A tryptophan on a helix of the target, an Rrf2 family transcriptional regulator from a Planctomycetota bacterium, offers a binder both a broad ring to lie against and an NH group for hydrogen bonding. The binder examined here is a helical minibinder of 66 residues. All structures and outcomes that follow come from computation rather than experiment.

Target sequence: MSNGLFPQTVEYALRLMAHLAVAGRNGSLPSQDLAEATDIPLAYVSKVLRKLVVAGLLESQRGHGGGFRLAKSPSRISFAAIMEAVGYEPEPRACAFGQERCDSENPCLLHPAYAALKERFADWARNTTLTDVRRGTSGRYIL

Starting binder sequence: SNKSKEELFEEGMRLIEEIEKKLKKEGKLEEYREPIELLRNIFKHTRPNDKELMEEGIEFAKMILQ

This is the structural model for those sequences.
Amino acid sequence: MSNGLFPQTVEYALRLMAHLAVAGRNGSLPSQDLAEATDIPLAYVSKVLRKLVVAGLLESQRGHGGGFRLAKSPSRISFAAIMEAVGYEPEPRACAFGQERCDSENPCLLHPAYAALKERFADWARNTTLTDVRRGTSGRYIL
Amino acid sequence: SNKSKEELFEEGMRLIEEIEKKLKKEGKLEEYREPIELLRNIFKHTRPNDKELMEEGIEFAKMILQ
């Protein structure tokens, strides 16, 4: 069964990277430990971790006791890089609200607001790094 | 605004639910997938360190509901 991008992929990636930034300081963590610590199904963890390795944000280690660790210091890993690694960048349409044309007053009025909000979030993501992450009570990150 | 970050998160997620219900009833939910996902990412991930961005997200969500 093929598995496409699912709605929580960005959240899963941020949880995994945040956990590694805090708990993985002394070495790599196996995917099973990461799945348990982040409360993410193991099958999804493996897919997300592979994308993060391909993007150069994680290193995988082979053999017994292998696992995953950050490939760069936390200060060099932005949220934007993590999101891009898992494919966050929805393709724009002629109208951001699924219209081929802006022939509805509501979609036309919303387009500049959407574009501005999207850029604001992208800027936030570029300026937020794993150094800004703090460990929460359940292992969930807290900025 | 004087609302706490937790109050802004709860309001933002409630607004997303209202948007999804409205757009599903109108048959437009798929067409708004990207804006809805942007809002969800804002409310879930910027709460601790960017209250203003959460407020901007709430205002945009309200525009969709009008």

The tryptophan is Trp124, and it shares its helix with Tyr114, Leu117, Arg120 and Phe121. The target's Pro7, Val10, Glu11 and Leu14 lie on another helix, and Phe97 and Ile142 in loops. The binder meets this site with its second and third helices and the loop between them. Each trial changes the best binder so far, called the reference, and is compared with it.

The first trial modifies the binder through Asp50Ser, and its predicted affinity holds steady. In the binder's loop, Asp50 forms a salt bridge with the target's Arg120 and rests against Trp124. The short, neutral serine gives up the bridge and only grazes the tryptophan, so this ion pair seems dispensable. The reference is unchanged.

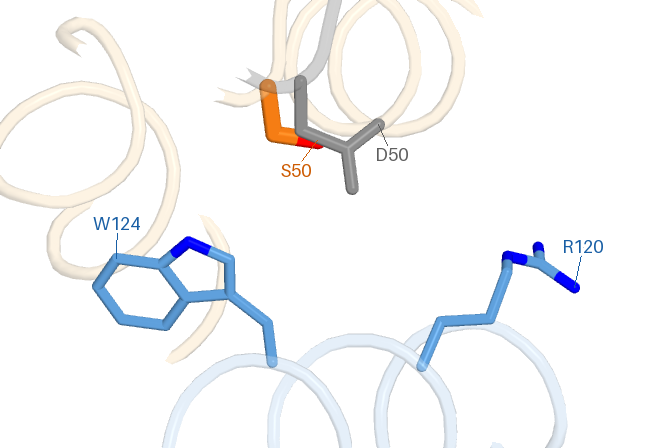
Asp50Ser beside the target's Arg120 and Trp124, with the old side chain gray, the new one orange and target residues blue, as in all the close-ups. Only one of the repeated predictions is pictured each time, with dashes for its possible hydrogen bonds; the text counts only contacts that most of the models share.

Asn41Phe, in the second helix, improves predicted affinity. Asparagine touches only the target's Phe121, whereas phenylalanine also reaches Leu14, Met83 and Trp124. The binder's His45 loses its contacts with Leu14 and Trp124 and its hydrogen bond to Tyr141, but placing a nonpolar ring among hydrophobic side chains apparently more than compensates. This design becomes the reference.

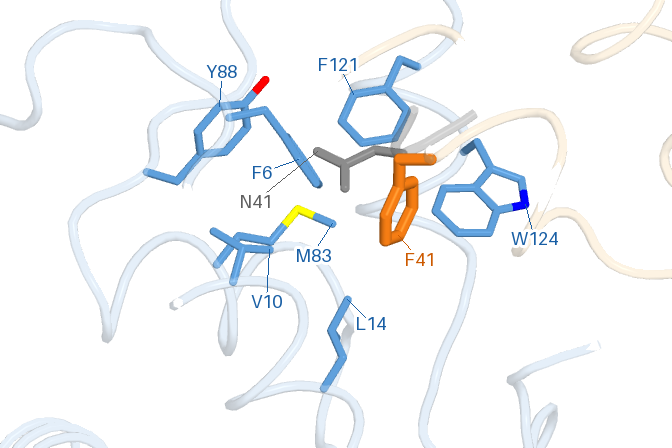
Asn41Phe among the target's Leu14, Met83, Phe121 and Trp124.

In the calculations, Arg40Tyr/His45Phe appears to boost binding. Arg40 has no lasting contact with the target, while Tyr40 lies against Pro7 and hydrogen-bonds to Glu11. His45, by now only brushing the surface, gives way to a phenylalanine that covers Val10, Glu11, Leu14 and Trp124. The binder's Phe41 trades Leu14 and Trp124 for Pro7. Both new rings plausibly help bury the target's first helix, although their contributions cannot be separated. Both are carried forward.

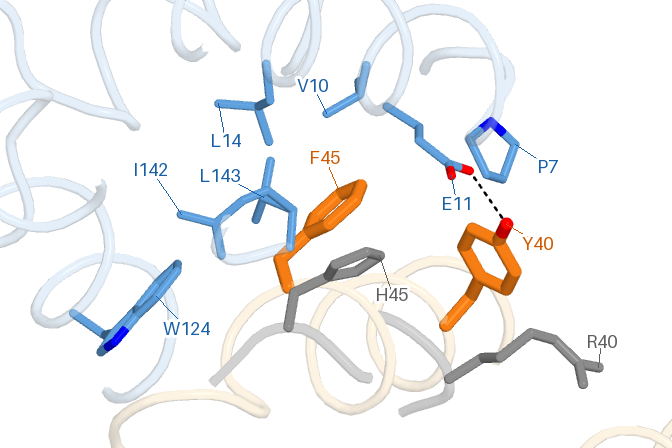
Arg40Tyr/His45Phe with the target's Pro7, Val10, Glu11, Leu14 and Trp124.

Following Pro35Ile/Gly57Tyr, the binder is expected to bind far less tightly. In the reference, Pro35 of the second helix sits against the target's Ala96, Phe97 and Tyr114, and Gly57 of the third lies just within reach of Leu117. The variant cannot be placed on the target with confidence, so there are no new contacts to interpret. A tyrosine may not fit where only glycine stood, but this pair alone cannot show that. Both changes are dropped.

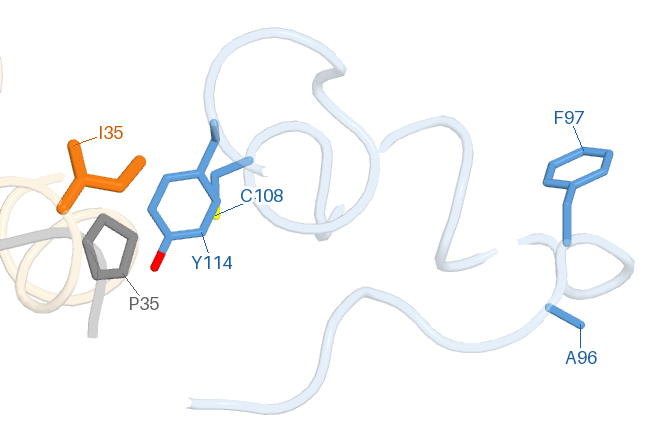
Pro35Ile, one of the two changes, near the target's Ala96, Phe97 and Tyr114.

With the reversion Phe41Asn, predicted affinity falls. The ring at this stage contacts the target's Pro7, Val10, Tyr88 and Phe121. Asparagine keeps the latter two and adds a hydrogen bond to Tyr88, but leaves Pro7 and Val10. The polar bond seems a poor exchange for hydrophobic burial, and Phe41 stays.

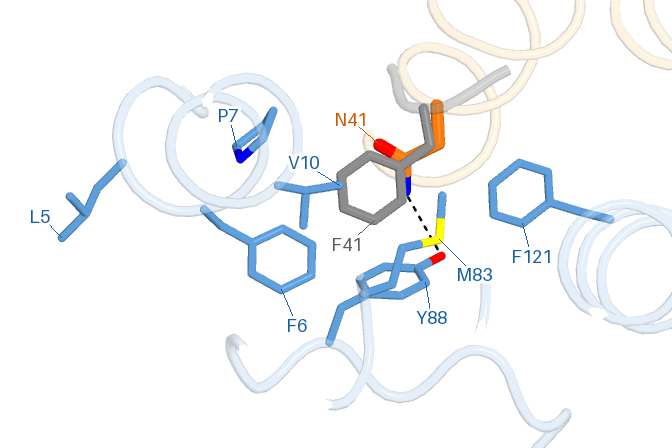
Phe41Asn with the target's Pro7, Val10, Tyr88 and Phe121.

Leu38Met/Phe45Met weakens modelled affinity. Leu38, in the second helix, nestles among the target's Tyr114, Leu117, Lys118 and Phe121, and methionine there misses Leu117. Met45 retains only Leu14, abandoning Val10, Glu11 and Trp124. The slender, flexible chains probably fill these spaces less well, though either change could be responsible. Neither is kept.

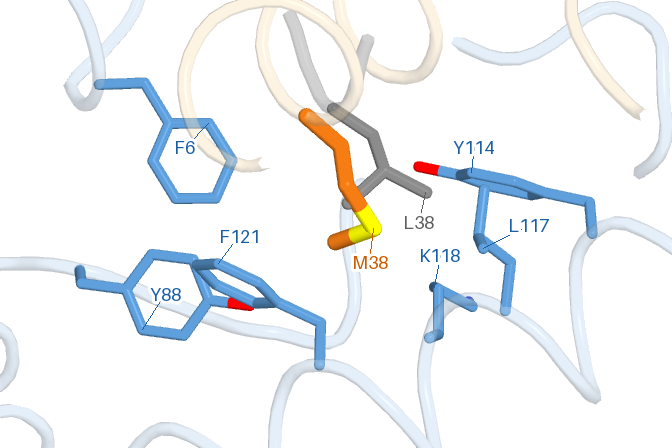
Leu38Met, one of the two changes, with the target's Tyr114, Leu117, Lys118 and Phe121.

As computed, Phe41Tyr appears to be neutral. Tyrosine meets the target's Pro7, Val10, Tyr88 and Phe121 just as phenylalanine does. The added hydroxyl is accommodated without evident benefit, and the reference keeps Phe41.

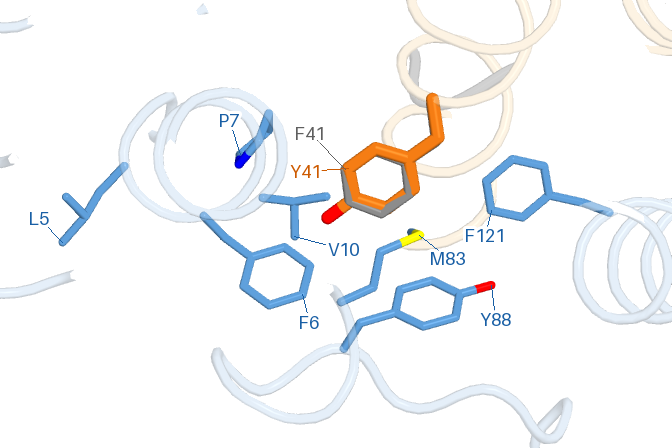
Phe41Tyr with the target's Pro7, Val10, Tyr88 and Phe121.

After Leu38Tyr, the binder is predicted to hold the target less tightly. Tyrosine preserves the contacts with Tyr114, Lys118 and Phe121 but loses Leu117. Elsewhere, the binder's Pro35 parts from Ala96 and its Leu53 from Phe121, while its Glu34 gains a hydrogen bond to Tyr114. These shifts suggest that the larger side chain disturbs the seating of its neighbours. Leu38 is retained.

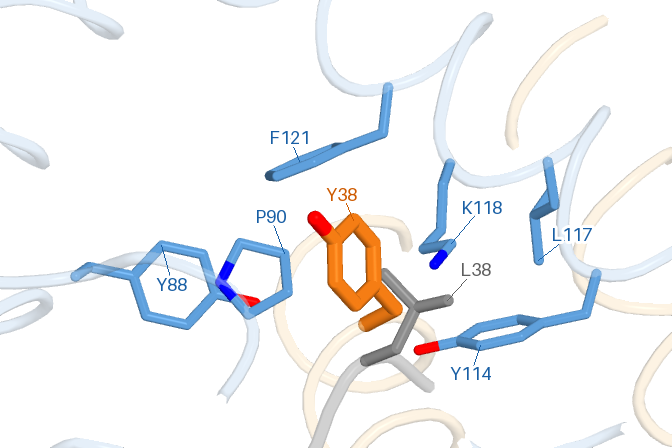
Leu38Tyr with the target's Tyr114, Leu117, Lys118 and Phe121.

Under Phe41Leu, computed affinity stays about level. Leucine reaches the same target residues, Pro7, Val10, Tyr88 and Phe121. The binder's Phe45 loses Trp124, while new contacts form with the target's Leu5 and Phe6. Taken with the asparagine and tyrosine variants, this implies that position 41 needs hydrophobic bulk but not necessarily a ring. The reference stands.

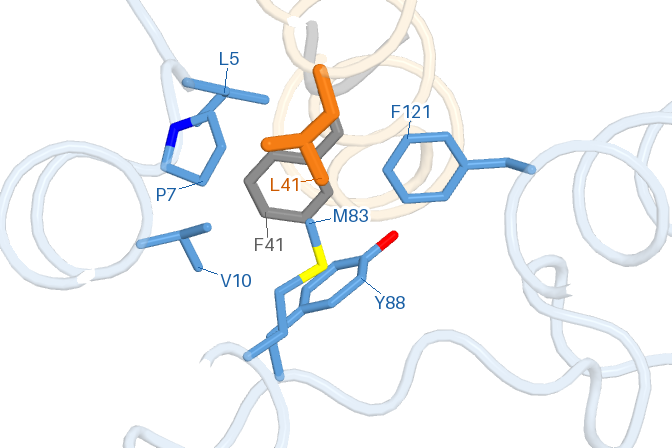
Phe41Leu with the target's Pro7, Val10, Tyr88 and Phe121.

Glu56Pro/Met63Ile, both in the third helix, lowers predicted affinity. Proline still touches the target's Arg120 but cannot form the salt bridge that Glu56 makes, and the binder's Asp50 loses its own bridge as well. Ile63 keeps Leu110 but falls short of Ala113, which methionine reaches. Proline also lacks the backbone NH that a helix relies on, so distortion may add to the lost contacts. The causes are not separable, and the pair is discarded.

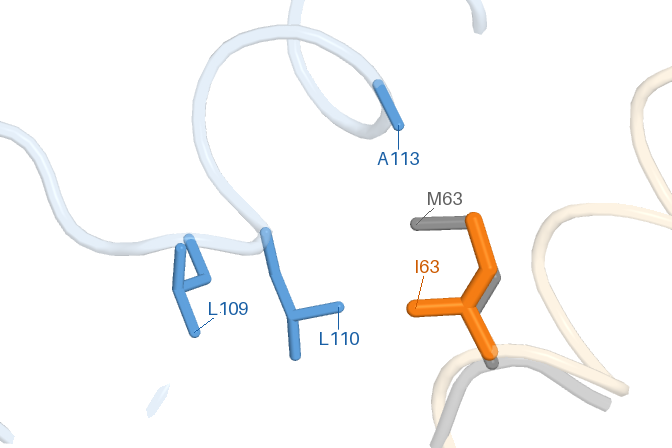
Met63Ile, one of the two changes, beside the target's Leu110 and Ala113.

According to the modelling, Leu39Tyr/Glu52Asp compromises binding. Leu39, in the second helix, only skims the target's Leu117, and tyrosine finds no stable partner. In the third helix, Asp52 rests against Arg120, which Glu52 hardly reaches. Farther away, the binder's Glu34 loses its salt bridge to Arg93 and its Phe45 leaves Trp124. The contacts at the changed positions do not explain the decline, and neither change is adopted.

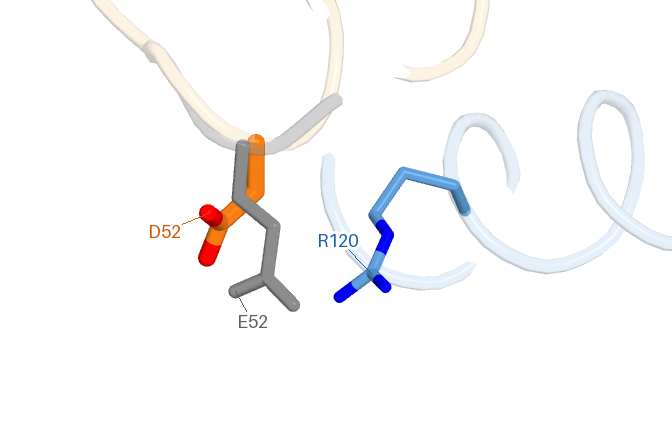
Glu52Asp near the target's Arg120, with the old binder laid onto the new pose.

Following Arg33Lys/Leu38Phe, weaker binding is expected. In the second helix, Arg33 hydrogen-bonds to the target's Ser2, whereas lysine merely grazes Gly4. Phe38 keeps all of leucine's partners, including Leu117, yet the binder's Phe41 loses Tyr88, its Ile42 loses Phe121 and its Phe45 loses Trp124. The ring may be crowding the helix out of position, though the lost hydrogen bond could also matter. The reference is unchanged.

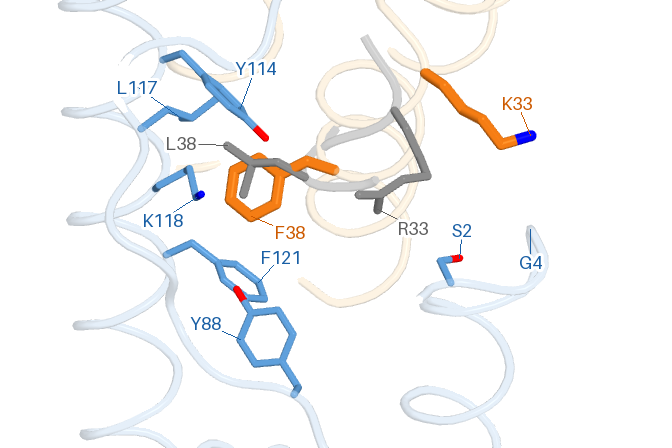
Arg33Lys/Leu38Phe with the target's Ser2, Gly4, Tyr114, Leu117, Lys118 and Phe121.

Modified through Glu31Leu, the binder shows much the same predicted affinity. Glu31, early in the second helix, skirts the target loop from Ala96 to Gln99. Leucine settles against Phe97, but the binder's Pro35 loses Ala96. One peripheral contact may simply replace another, and the change is not kept.

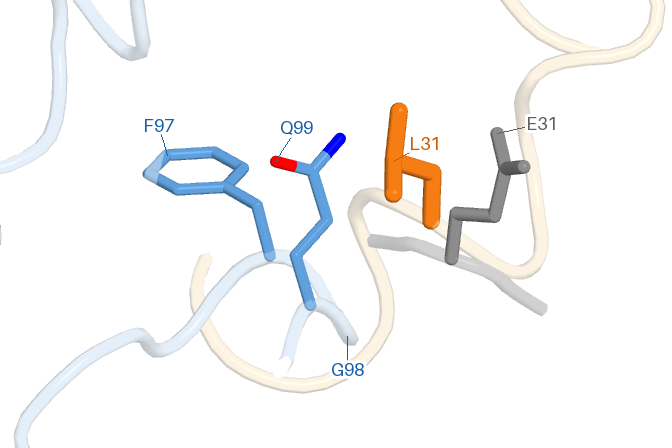
Glu31Leu beside the target's Phe97, Gly98 and Gln99.

Pro35Ile on its own leaves modelled affinity about as it is. Isoleucine holds the target's Phe97 and Tyr114 and gives up only Ala96. Since this change is tolerated, the large predicted loss with Pro35Ile/Gly57Tyr points to the tyrosine at 57, alone or in combination. Pro35 remains in the reference.

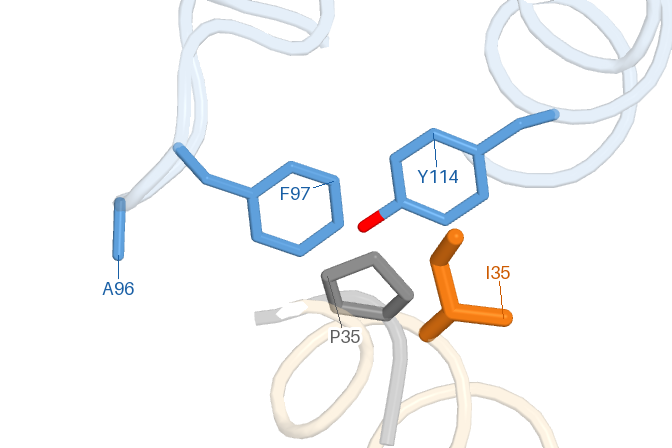
Pro35Ile with the target's Ala96, Phe97 and Tyr114.

By calculation, Leu53Arg appears to impair binding. Leu53, in the third helix, lies against the target's Arg120, Phe121 and Trp124. Arginine loses both aromatic partners and brings a positive charge close to Arg120, and the bridge from the binder's Asp50 disappears. Repulsion and lost hydrophobic contact are the likely costs, and the change is rejected.

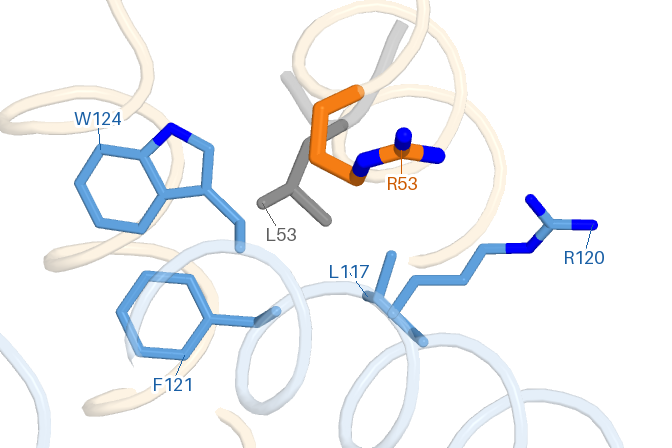
Leu53Arg with the target's Arg120, Phe121 and Trp124.

After Glu37Asp/Leu53Met, the binder is predicted to bind about as tightly as the reference. Asp37, in the second helix, touches the target's Pro7 as glutamate does. Methionine, being nonpolar, preserves leucine's contacts with Arg120, Phe121 and Trp124. The Asp50 bridge is again absent, here without apparent penalty, so its loss is unlikely to explain the Arg53 result. Neither change is carried forward.

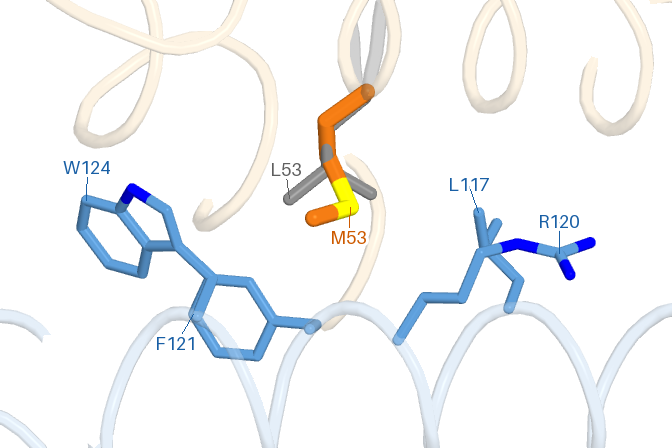
Leu53Met, one of the two changes, with the target's Arg120, Phe121 and Trp124.

With Phe60Ala, predicted affinity falls steeply. Phe60 extends from the third helix onto the target's Ala113, Tyr114 and Leu117, whereas alanine scarcely reaches Leu110 and Leu117. The binder's Glu34 also loses its bridge to Arg93, and a new contact from its Ile64 to Leu110 does not make up the deficit. Removing the ring probably leaves a hydrophobic gap at a main anchor, and Phe60 stays.

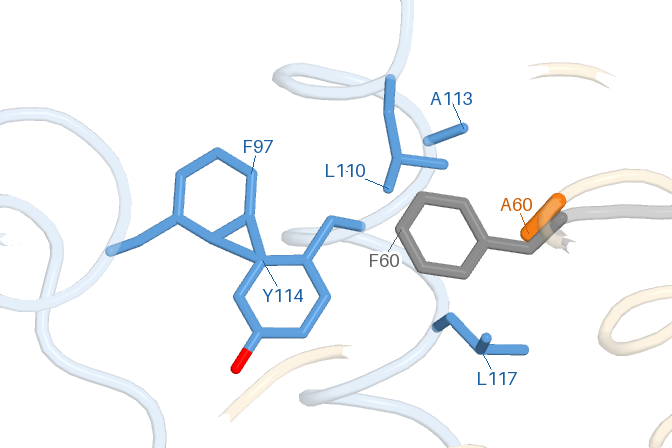
Phe60Ala with the target's Leu110, Ala113, Tyr114 and Leu117.

Pro48Ile, at the end of the second helix, raises computed affinity. Proline contacts only the target's Ile142, while isoleucine adds Phe79 and Trp124. The binder's neighbouring Arg47 now also lies against Ile142 and hydrogen-bonds to its backbone. The branched side chain seems to fill a hydrophobic space beyond proline's reach, and this design becomes the reference.

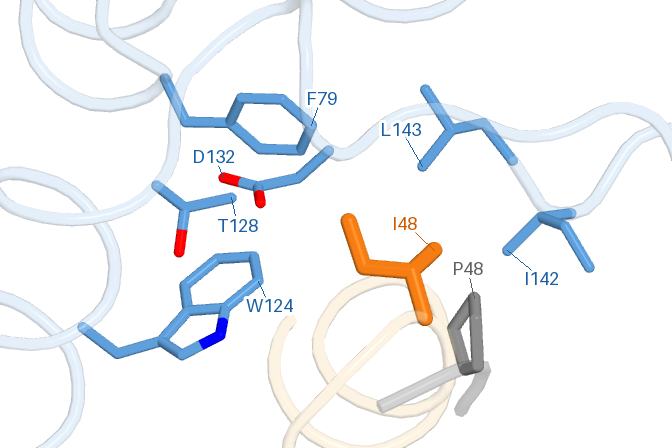
Pro48Ile among the target's Phe79, Trp124 and Ile142.

In the model, Arg47Met/Ile48Leu appears to be neutral for binding. Methionine loses arginine's hold on the target's Ile142, including the hydrogen bond. Leu48 keeps Phe79 and Ile142, exchanges Trp124 for Asp132, and makes a backbone hydrogen bond to Arg134. Gains and losses may cancel, and the reference is retained.

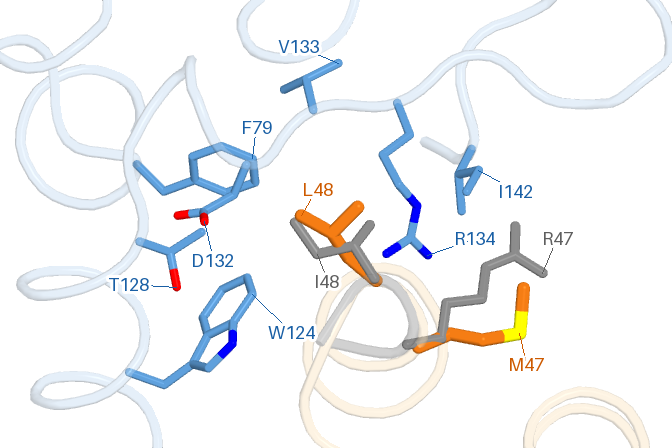
Arg47Met/Ile48Leu with the target's Phe79, Trp124, Asp132, Arg134 and Ile142.

The best design overall therefore carries Arg40Tyr/Asn41Phe/His45Phe/Pro48Ile. It is predicted to bind far better than the starting binder, and its interface is modelled with confidence.

Final binder sequence: SNKSKEELFEEGMRLIEEIEKKLKKEGKLEEYREPIELLYFIFKFTRINDKELMEEGIEFAKMILQ

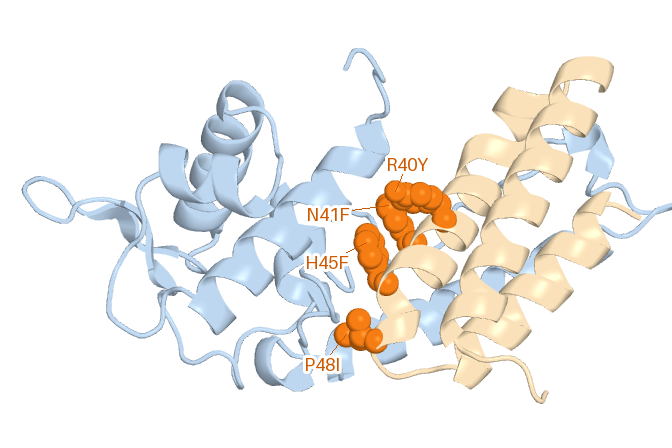
The final complex, with the target pale blue, the binder pale orange and the side chains that differ from the start shown as orange spheres.

For this target, the predictions favor continuous hydrophobic cover from Ala113 to Trp124, extended toward Pro7, Val10 and Phe79. On the binder, they favor phenylalanine at 60, leucine at 38, and a sizeable hydrophobic residue at 41, where phenylalanine, tyrosine and leucine perform alike. Position 48 suits a branched aliphatic side chain, and position 53 a nonpolar one such as leucine or methionine. Tyr40 and Phe45 are favored as a pair against the helix bearing Glu11. The salt bridge from Asp50 appears optional, and added hydrophobic bulk at 31 or 35 brings no predicted gain.

The predictions disfavor shrinking Phe60 to alanine, a small polar residue at 41, a positive charge at 53 beside the target's Arg120, and tyrosine at 38. On the less direct evidence of paired changes, they also argue against phenylalanine or methionine at 38, methionine at 45, proline at 56 and a bulky residue in place of Gly57.